Design review of an antibody Fv against a DUF1844 domain-containing protein

The target is a DUF1844 domain-containing protein from unclassified Candidatus Omnitrophota. Its sequence, possibly a single domain of the full protein, is: MEEEKKDFVPPKPDFSFFVTTLSLQASIALGQIANPATNKTEEDIVQAKFLIDTLGMLAEKTKGNLNIDESKLLENLLFDLRSVYLSKSKLPLDKKEKND

The binder is an antibody Fv, and the starting design is: VH: DVKLVESGGGLVKPGGSLKLSCAASGFTFSSYNMSWVRQTPEKRLEWVAIIYKNGNGSYYSDSVKGRFTISRDNAKNTLYLQMSSLKSEDTAMYYCTRIPKIVIPIGYFDYWGQGTSVTVSS VL: DIQMTQSPASLSASVGETVTITCRASGNVFNLLAWYQQKQGKSPQLLVYNARSLADGVPSRFSGSGSGTQYSLKINSLQPEDFGSYYCQHGFGTTATFGGGTKLEIK

Computed backbone of the complex, before any changes:
């Protein structure tokens, strides 16, 4: 029996989707998620730092323009990514405290 | 062993309210994002809501946004779902689920409770 | 707001056969796709995460594959205990969506 095929509605871009994409790339670079191309857990600490700093830059550029859900998402992602980065590396990150 | 035990389900009339609880044990509750997932009588699985491990950040499916509130008490190892303005389409088995420690909000649900049944009927 | 289409909706097969269940997404889910097994009267249980990683205790006759918008679950050499329902799920972003499910019946 054929499954009924339904036309998909393309997703609209949104800020939460975008920063989650960057967080995913950072998580792969930190070795938390397997690299889709190799199916192996690998670390690229230099790339991880760049991606985390990019998310930090976005937090600054968007200050005052995010709704509460977007702001909390970005704050939580940055806190967790920076924590993992510090545990895996001795290289300092740009410090931007976003905790209460 | 990881254990999730839901409670608080029951029969409620349309427009009513109900609060579900999930008691967690066997892991450090405050280290994990948590979620509610429901299964309709037609056996469809529907994600309902997620709450971040620190309790500061929650996200809802469009079908429940504005009517349901997910919350947690990390001191009591308990997850909650406050349901208001209930509709017949909210009839389902409600599962408490755990999200693994990865730096993305959801990913997947590695542990599921046994569920608590909610019936919204006149 | 990624939508999921799972096929087939139901499937009958004999013990020892190989079956494949597919899941199609409306947009890239970046391999953040999971498969769950639900036996009658039980809660769903995780089988596969991140498209192809087996959860602890899952037999190697199960395998996940795919990328982008197209994913599959393959069950080699079906056993009687594999009877039940199977669901795919994406979890990218702050939302998650399940496929419609596949009921696997043993002939």
């Amino acid at each position: 029996m054929e499954e009924e095929k339904k036309d998909f509605v393309p997703p609209k871009p949104d800020f939460s989707f975008f920063v989650t994409t960057l967080s995913l790339q950072a998580s792969i670079a930190l070795g938390q998620i397997a690299n889709p191309a190799t199916n192996k857990t690998e670390e690229d600490i230099v790339q991880a730092k760049f991606l985390i700093d990019t998310l930090g830059m976005l937090a600054e550029k968007t200050k005052g323009n995010l709704n509460i859900d977007e702001s909390k998402l970005l704050e939580n992602l940055l806190f967790d990514l920076r924590s993992v980065y510090l545990s895996k590396s001795k290289l300092p990150l740009d410090k931007k405290e976003k905790n209460d | 062993d990881v254990k999730l035990v839901e409670s608080g389900g029951g029969l409620v009339k349309p427009g009513g309210s109900l609060k579900l609880s999930c008691a967690a044990s066997g892991f450090t509750f405050s280290s994990y994002n948590m979620s509610w997932v429901r299964q309709t009588p037609e056996k469809r699985l529907e994600w309902v809501a997620i709450i971040y491990k620190n309790g500061n950040g929650s996200y809802y499916s469009d079908s429940v946004k504005g009517r349901f509130t997910i919350s947690r008490d990390n001191a009591k190892n308990t997850l909650y779902l406050q349901m208001s303005s209930l509709k017949s389409e909210d009839t389902a088995m409600y599962y408490c689920t755990r999200i693994p420690k990865i730096v993305i909000p959801i990913g997947y649900f590695d542990y599921w409770g046994q569920g608590t049944s909610v019936t919204v009927s006149s | 707001d990624i939508q999921m289409t799972q096929s087939p909706a139901s499937l009958s097969a004999s013990v020892g056969e190989t079956v494949t269940i597919t899941c199609r997404a409306s947009g890239n889910v970046f391999n953040l796709l999971a498969w769950y097994q639900q036996k009658q009267g039980k809660s769903p249980q995780l089988l596969v995460y991140n498209a192809r990683s087996l959860a602890d205790g899952v037999p190697s006759r199960f395998s996940g594959s795919g990328s982008g918008t197209q994913y599959s679950l393959k069950i080699n050499s079906l056993q009687p205990e594999d009877f039940g329902s199977y669901y795919c799920q994406h979890g990218f972003g702050t939302t998650a969506t399940f496929g419609g499910g596949t009921k696997l019946e043993i002939k």

Numbering runs sequentially along each chain. The site on the target is mostly helical, spanning S16 to L30 and D69 to V84, and also takes in loop residues around F8 and from Q32 to N39. At the start, heavy-chain CDR-H2 faces the polar target residues D69, K72, N76 and D80, CDR-H3 reaches L24 and L81, and the light chain covers F8, F17 and their neighbors. Nothing here rests on binding measurements, as all structures and outcomes are computed.

The first mutant carries heavy-chain Y52->D in CDR-H2, where the tyrosine lies against target N76 and hydrogen-bonds to its backbone and to D80. It scores far below the starting design and is dropped. The mutant cannot be placed reliably on the target, so there are no new contacts to read. Losing the ring and putting a negative charge near target D80 are both plausible causes.

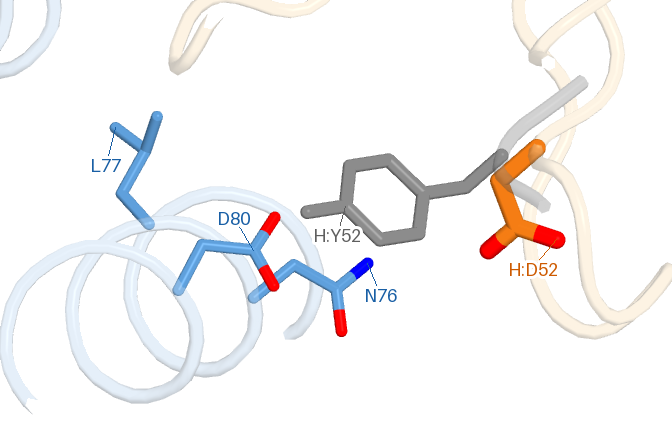
Heavy-chain Y52->D beside target N76, L77 and D80, with the old side chain gray, the new one orange and target residues blue. Here and below, any dashes link polar atoms that lie close in one sampled model; the discussion ignores those that don't recur across predictions.

Light-chain F92->V, in CDR-L3, replaces a ring that touches target F17, T20, T21 and L24. The substitution is expected to help, and this becomes the best design so far. Valine keeps the contact with F17, and its backbone hydrogen-bonds to T20. Heavy-chain Y59, I104 and P105 gain contacts with target L73, S23 and T20, respectively, which suggests that removing the rigid ring lets neighboring loops settle.

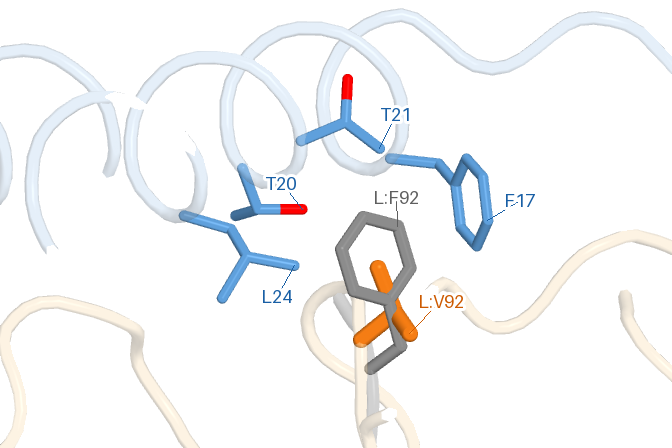
Light-chain F92->V with target F17, T20, T21 and L24.

Heavy-chain V103->L changes a CDR-H3 residue that rests on target D80 and L81 and makes a backbone hydrogen bond to S23. The mutant is predicted to bind more tightly and is carried forward. Leucine retains those contacts and also reaches target S27, Q32 and V84. Its extra carbon probably fills space between the helices that valine leaves open.

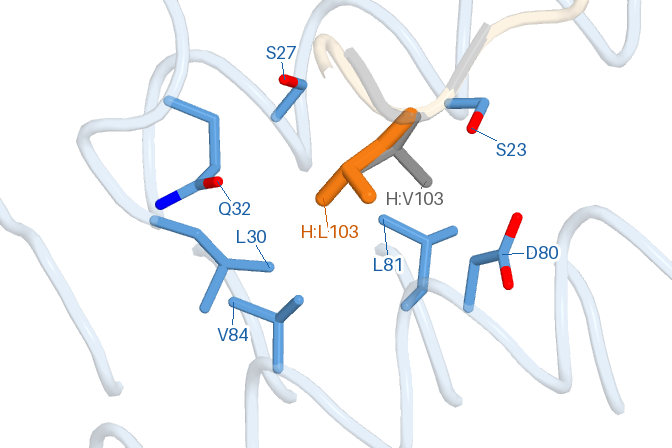
Heavy-chain V103->L among target S23, S27, Q32, D80, L81 and V84.

Light-chain V92->F restores the original ring in this new background, where valine touches only target F17. The result is inferior by the score, so valine stays. Phenylalanine again spreads over target F17, T20, T21 and L24, and contacts with L77 and L24 appear elsewhere, but light-chain I2 loses its hold on F17. The ring may crowd this patch at a cost that outweighs the added contacts.

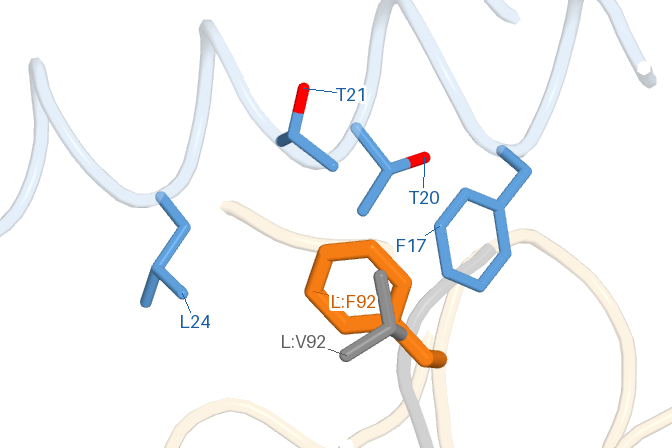
Light-chain V92->F with target F17, T20, T21 and L24.

Heavy-chain Y52->S shortens a side chain that now simply leans on target N76. It is expected to hurt and is not kept. Serine scarcely reaches N76, and heavy-chain N54 and N56 both lose their hydrogen bonds to that residue. A ring at position 52 appears to brace the loop against the helix.

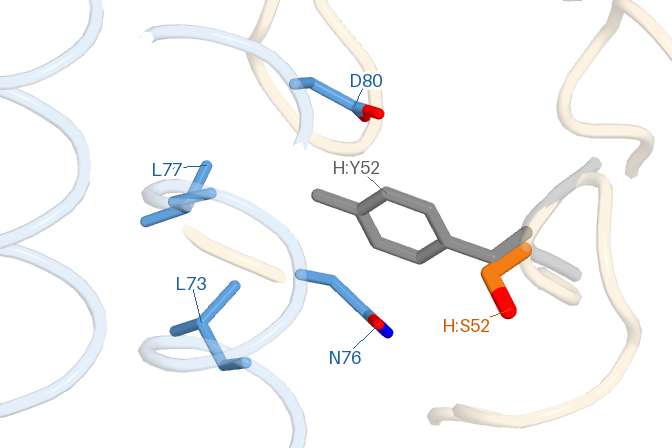
Heavy-chain Y52->S near target L73, N76, L77 and D80.

The next mutant pairs heavy-chain L103->V with light-chain R52->K in CDR-L2. The leucine touches target S27, Q32, D80, L81 and V84, while the arginine lies on N39 and hydrogen-bonds to the backbone of P36 and A37. The pair scores below the best design so far and is set aside. Valine gives up S27, Q32 and V84, and lysine only grazes P36 and N39. Either loss could be responsible.

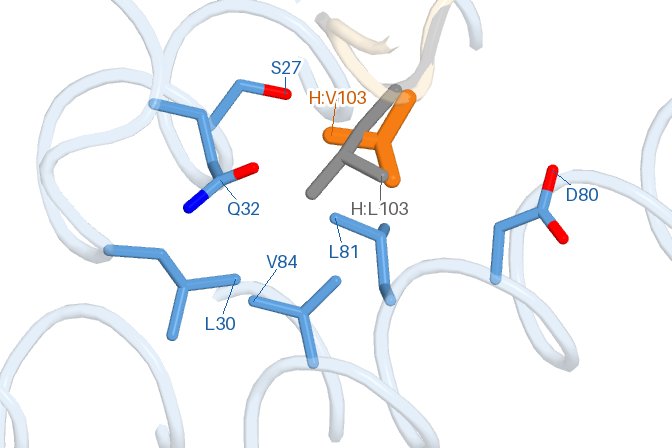
Heavy-chain L103->V among target S27, Q32, D80, L81 and V84.

Heavy-chain L103->F and I104->V alter adjacent CDR-H3 residues, the leucine lodged between target S27 and L81 and the isoleucine on T20, S23 and L24. This mutant is predicted to bind more weakly, and neither substitution is kept. Phenylalanine retains most of the leucine's contacts but loses L81, while valine loses S23. The ring may fit poorly or the valine may be too short, but the effects cannot be separated.

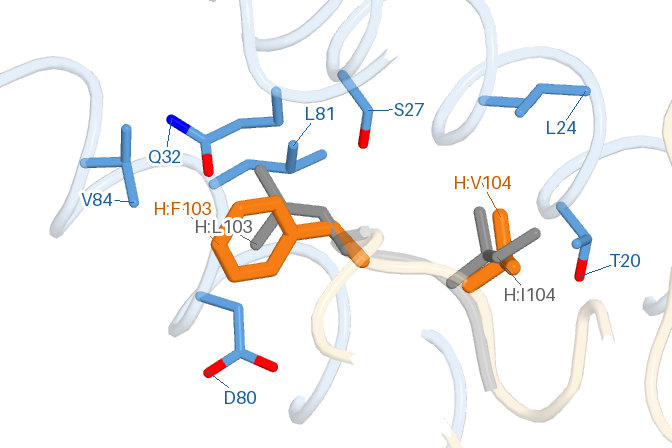
Heavy-chain L103->F and I104->V with target T20, L24, S27, Q32, D80, L81 and V84.

Heavy-chain I104->L comes together with light-chain F30->Y in CDR-L1. Beforehand, the isoleucine contacts target T20, S23 and L24, and the phenylalanine contacts F17 and T21. The combination is superior by the score, and both substitutions enter the best design so far. Leucine keeps S23 and L24, heavy-chain P105 picks up T20, and tyrosine adds L24 to the old ring's contacts. Closer packing around target L24 is a likely reason, though neither substitution can be credited alone.

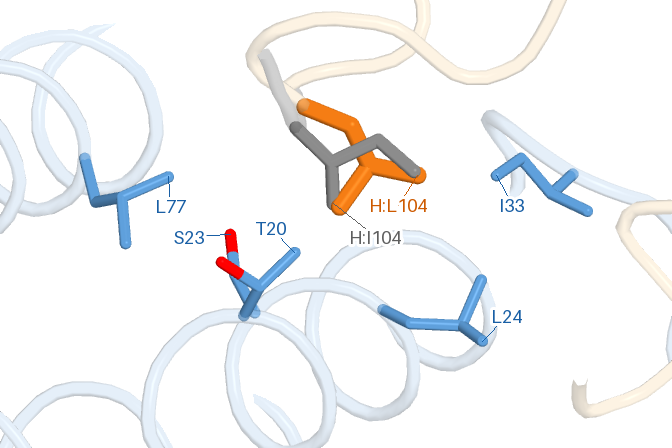
Heavy-chain I104->L with target T20, S23, L24, I33 and L77.

Heavy-chain Y52->H exchanges the ring on target N76 for a smaller, more polar one. The score is essentially unchanged, and tyrosine remains. Histidine still lies against N76 and adds a hydrogen bond to D80, while contacts with target L73 and P36 lapse elsewhere. Set beside aspartate and serine, this suggests that having a ring here matters more than having tyrosine in particular.

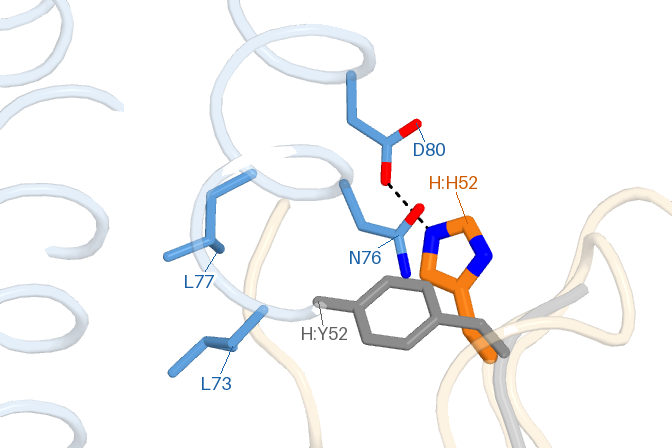
Heavy-chain Y52->H near target L73, N76, L77 and D80.

Heavy-chain G57->L in CDR-H2 is combined with light-chain R52->Y. The glycine only brushes target K72 and N76, and the arginine in this model hardly meets N39. The mutant scores about level with the best design so far and is not adopted. Leucine contacts target D69, K72 and L73, and tyrosine settles on N39. However, heavy-chain N54 loses its bond to target N76, and heavy-chain N56 rearranges its bonds and stops packing against K72, so gains and losses may cancel.

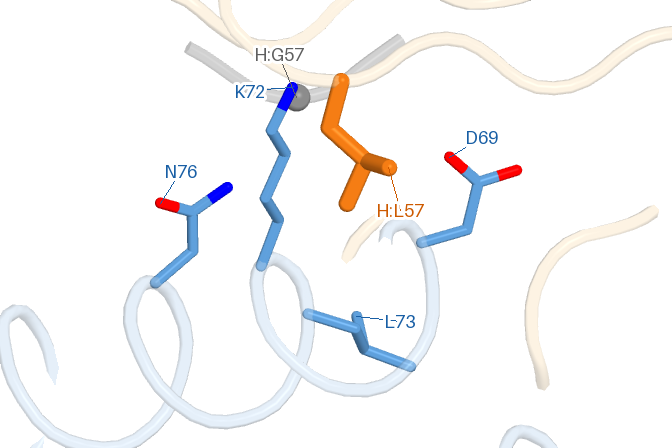
Heavy-chain G57->L with target D69, K72, L73 and N76.

Heavy-chain L103->V is now made alone, shortening the side chain that spans target S27, Q32, D80, L81 and V84. Predicted binding is weaker, so leucine stays. Valine holds D80, L81 and the backbone bond to S23, and no contacts change elsewhere. The leucine's advantage therefore most likely lies in its reach to S27, Q32 and V84.

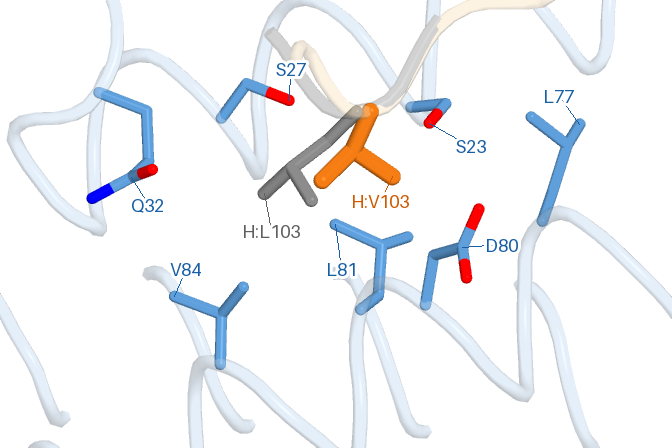
Heavy-chain L103->V among target S23, S27, Q32, D80, L81 and V84.

Light-chain N31->Y enlarges a CDR-L1 residue that sits against target P36. It is expected neither to help nor to hurt, and asparagine is retained. Tyrosine touches the same proline and nothing more, so its added bulk apparently finds no partner.

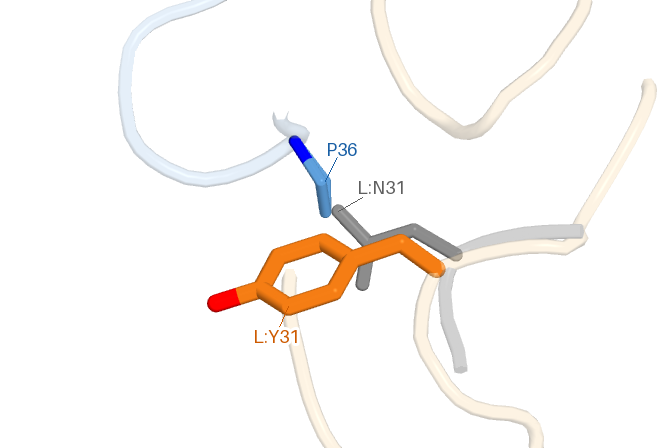
Light-chain N31->Y beside target P36.

Light-chain V92->M lengthens the side chain resting on target F17. By the score the two are about equal, and valine stays. Methionine reaches F17, T20, T21 and L24, while heavy-chain P105 loses target T20 and light-chain N31 loses P36. Phenylalanine touches the same residues yet scores below valine in earlier backgrounds, so a flexible chain may be easier to accommodate than a rigid ring.

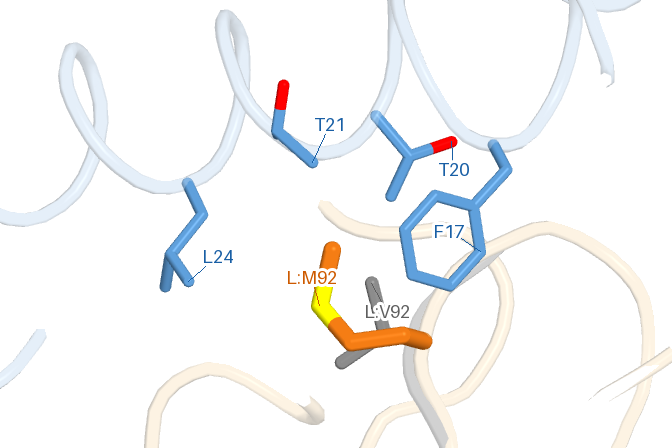
Light-chain V92->M with target F17, T20, T21 and L24.

Heavy-chain Y52->H and L103->V together replace the ring on target N76 and the leucine that extends to S27, Q32 and V84. The mutant scores below the best design so far and is discarded. Histidine bonds to target D80, and the valine backbone gains a bond to S27 as heavy-chain I102 loses its own. Valine's packing again shrinks to D80 and L81. Given the single mutants, the loss of leucine is the probable cause.

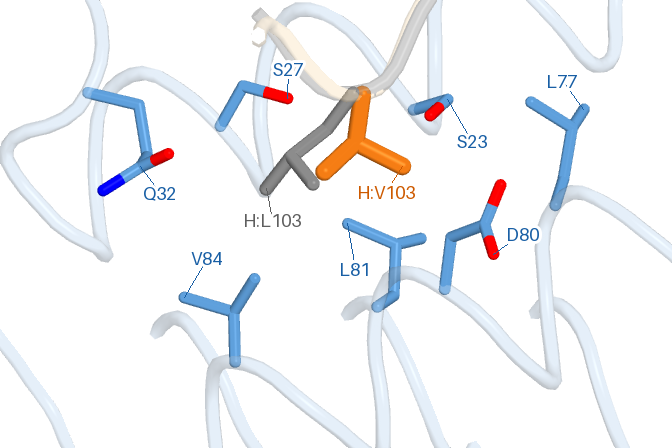
Heavy-chain L103->V with target S23, S27, Q32, D80, L81 and V84.

Heavy-chain G57->R places a long, positive side chain where glycine just skims target K72 and N76. The substitution is expected to hurt, and glycine is kept. Arginine forms a salt bridge with target D69 and contacts I68 and K72, but heavy-chain N54 loses N76 and heavy-chain N56 trades K72 for a bond to N76. Leucine at this position brings similar losses in a mutant with a level score, so contacts alone do not explain the result. Repulsion from target K72 is one possibility.

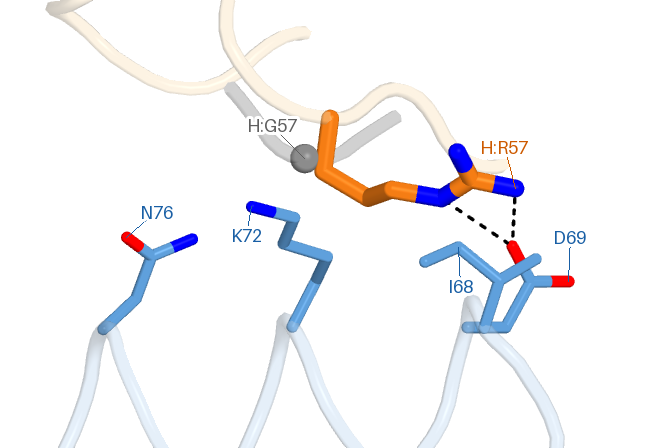
Heavy-chain G57->R with target I68, D69, K72 and N76.

The best design overall carries heavy-chain V103->L and I104->L with light-chain F30->Y and F92->V. It scores far above the start, and its interface is predicted with confidence. Its sequence is: VH: DVKLVESGGGLVKPGGSLKLSCAASGFTFSSYNMSWVRQTPEKRLEWVAIIYKNGNGSYYSDSVKGRFTISRDNAKNTLYLQMSSLKSEDTAMYYCTRIPKILLPIGYFDYWGQGTSVTVSS VL: DIQMTQSPASLSASVGETVTITCRASGNVYNLLAWYQQKQGKSPQLLVYNARSLADGVPSRFSGSGSGTQYSLKINSLQPEDFGSYYCQHGVGTTATFGGGTKLEIK

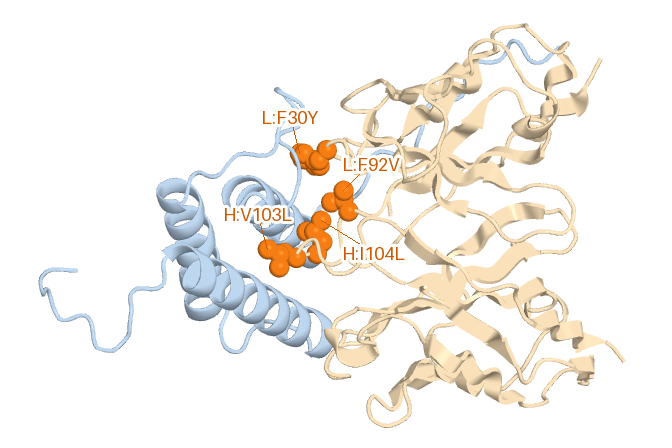
The final complex, with the target pale blue, the binder pale orange and side chains that differ from the start as orange spheres.

Against this target, the predictions favor well-fitted hydrophobic side chains over sheer bulk. The clearest preference is for leucine at heavy-chain 103, reaching target S27, Q32 and V84 as well as D80 and L81. Heavy-chain L104 and light-chain Y30 are favored as a pair around target L24, and light-chain 92 suits valine or methionine against F17. On the polar side, heavy-chain 52 does best with a tyrosine or histidine ring on target N76, alongside the bonds that heavy-chain K53, N54 and N56 make to D80, N76 and K72. The predictions argue against aspartate or serine at heavy-chain 52, arginine at heavy-chain 57, valine at heavy-chain 103 and phenylalanine at light-chain 92.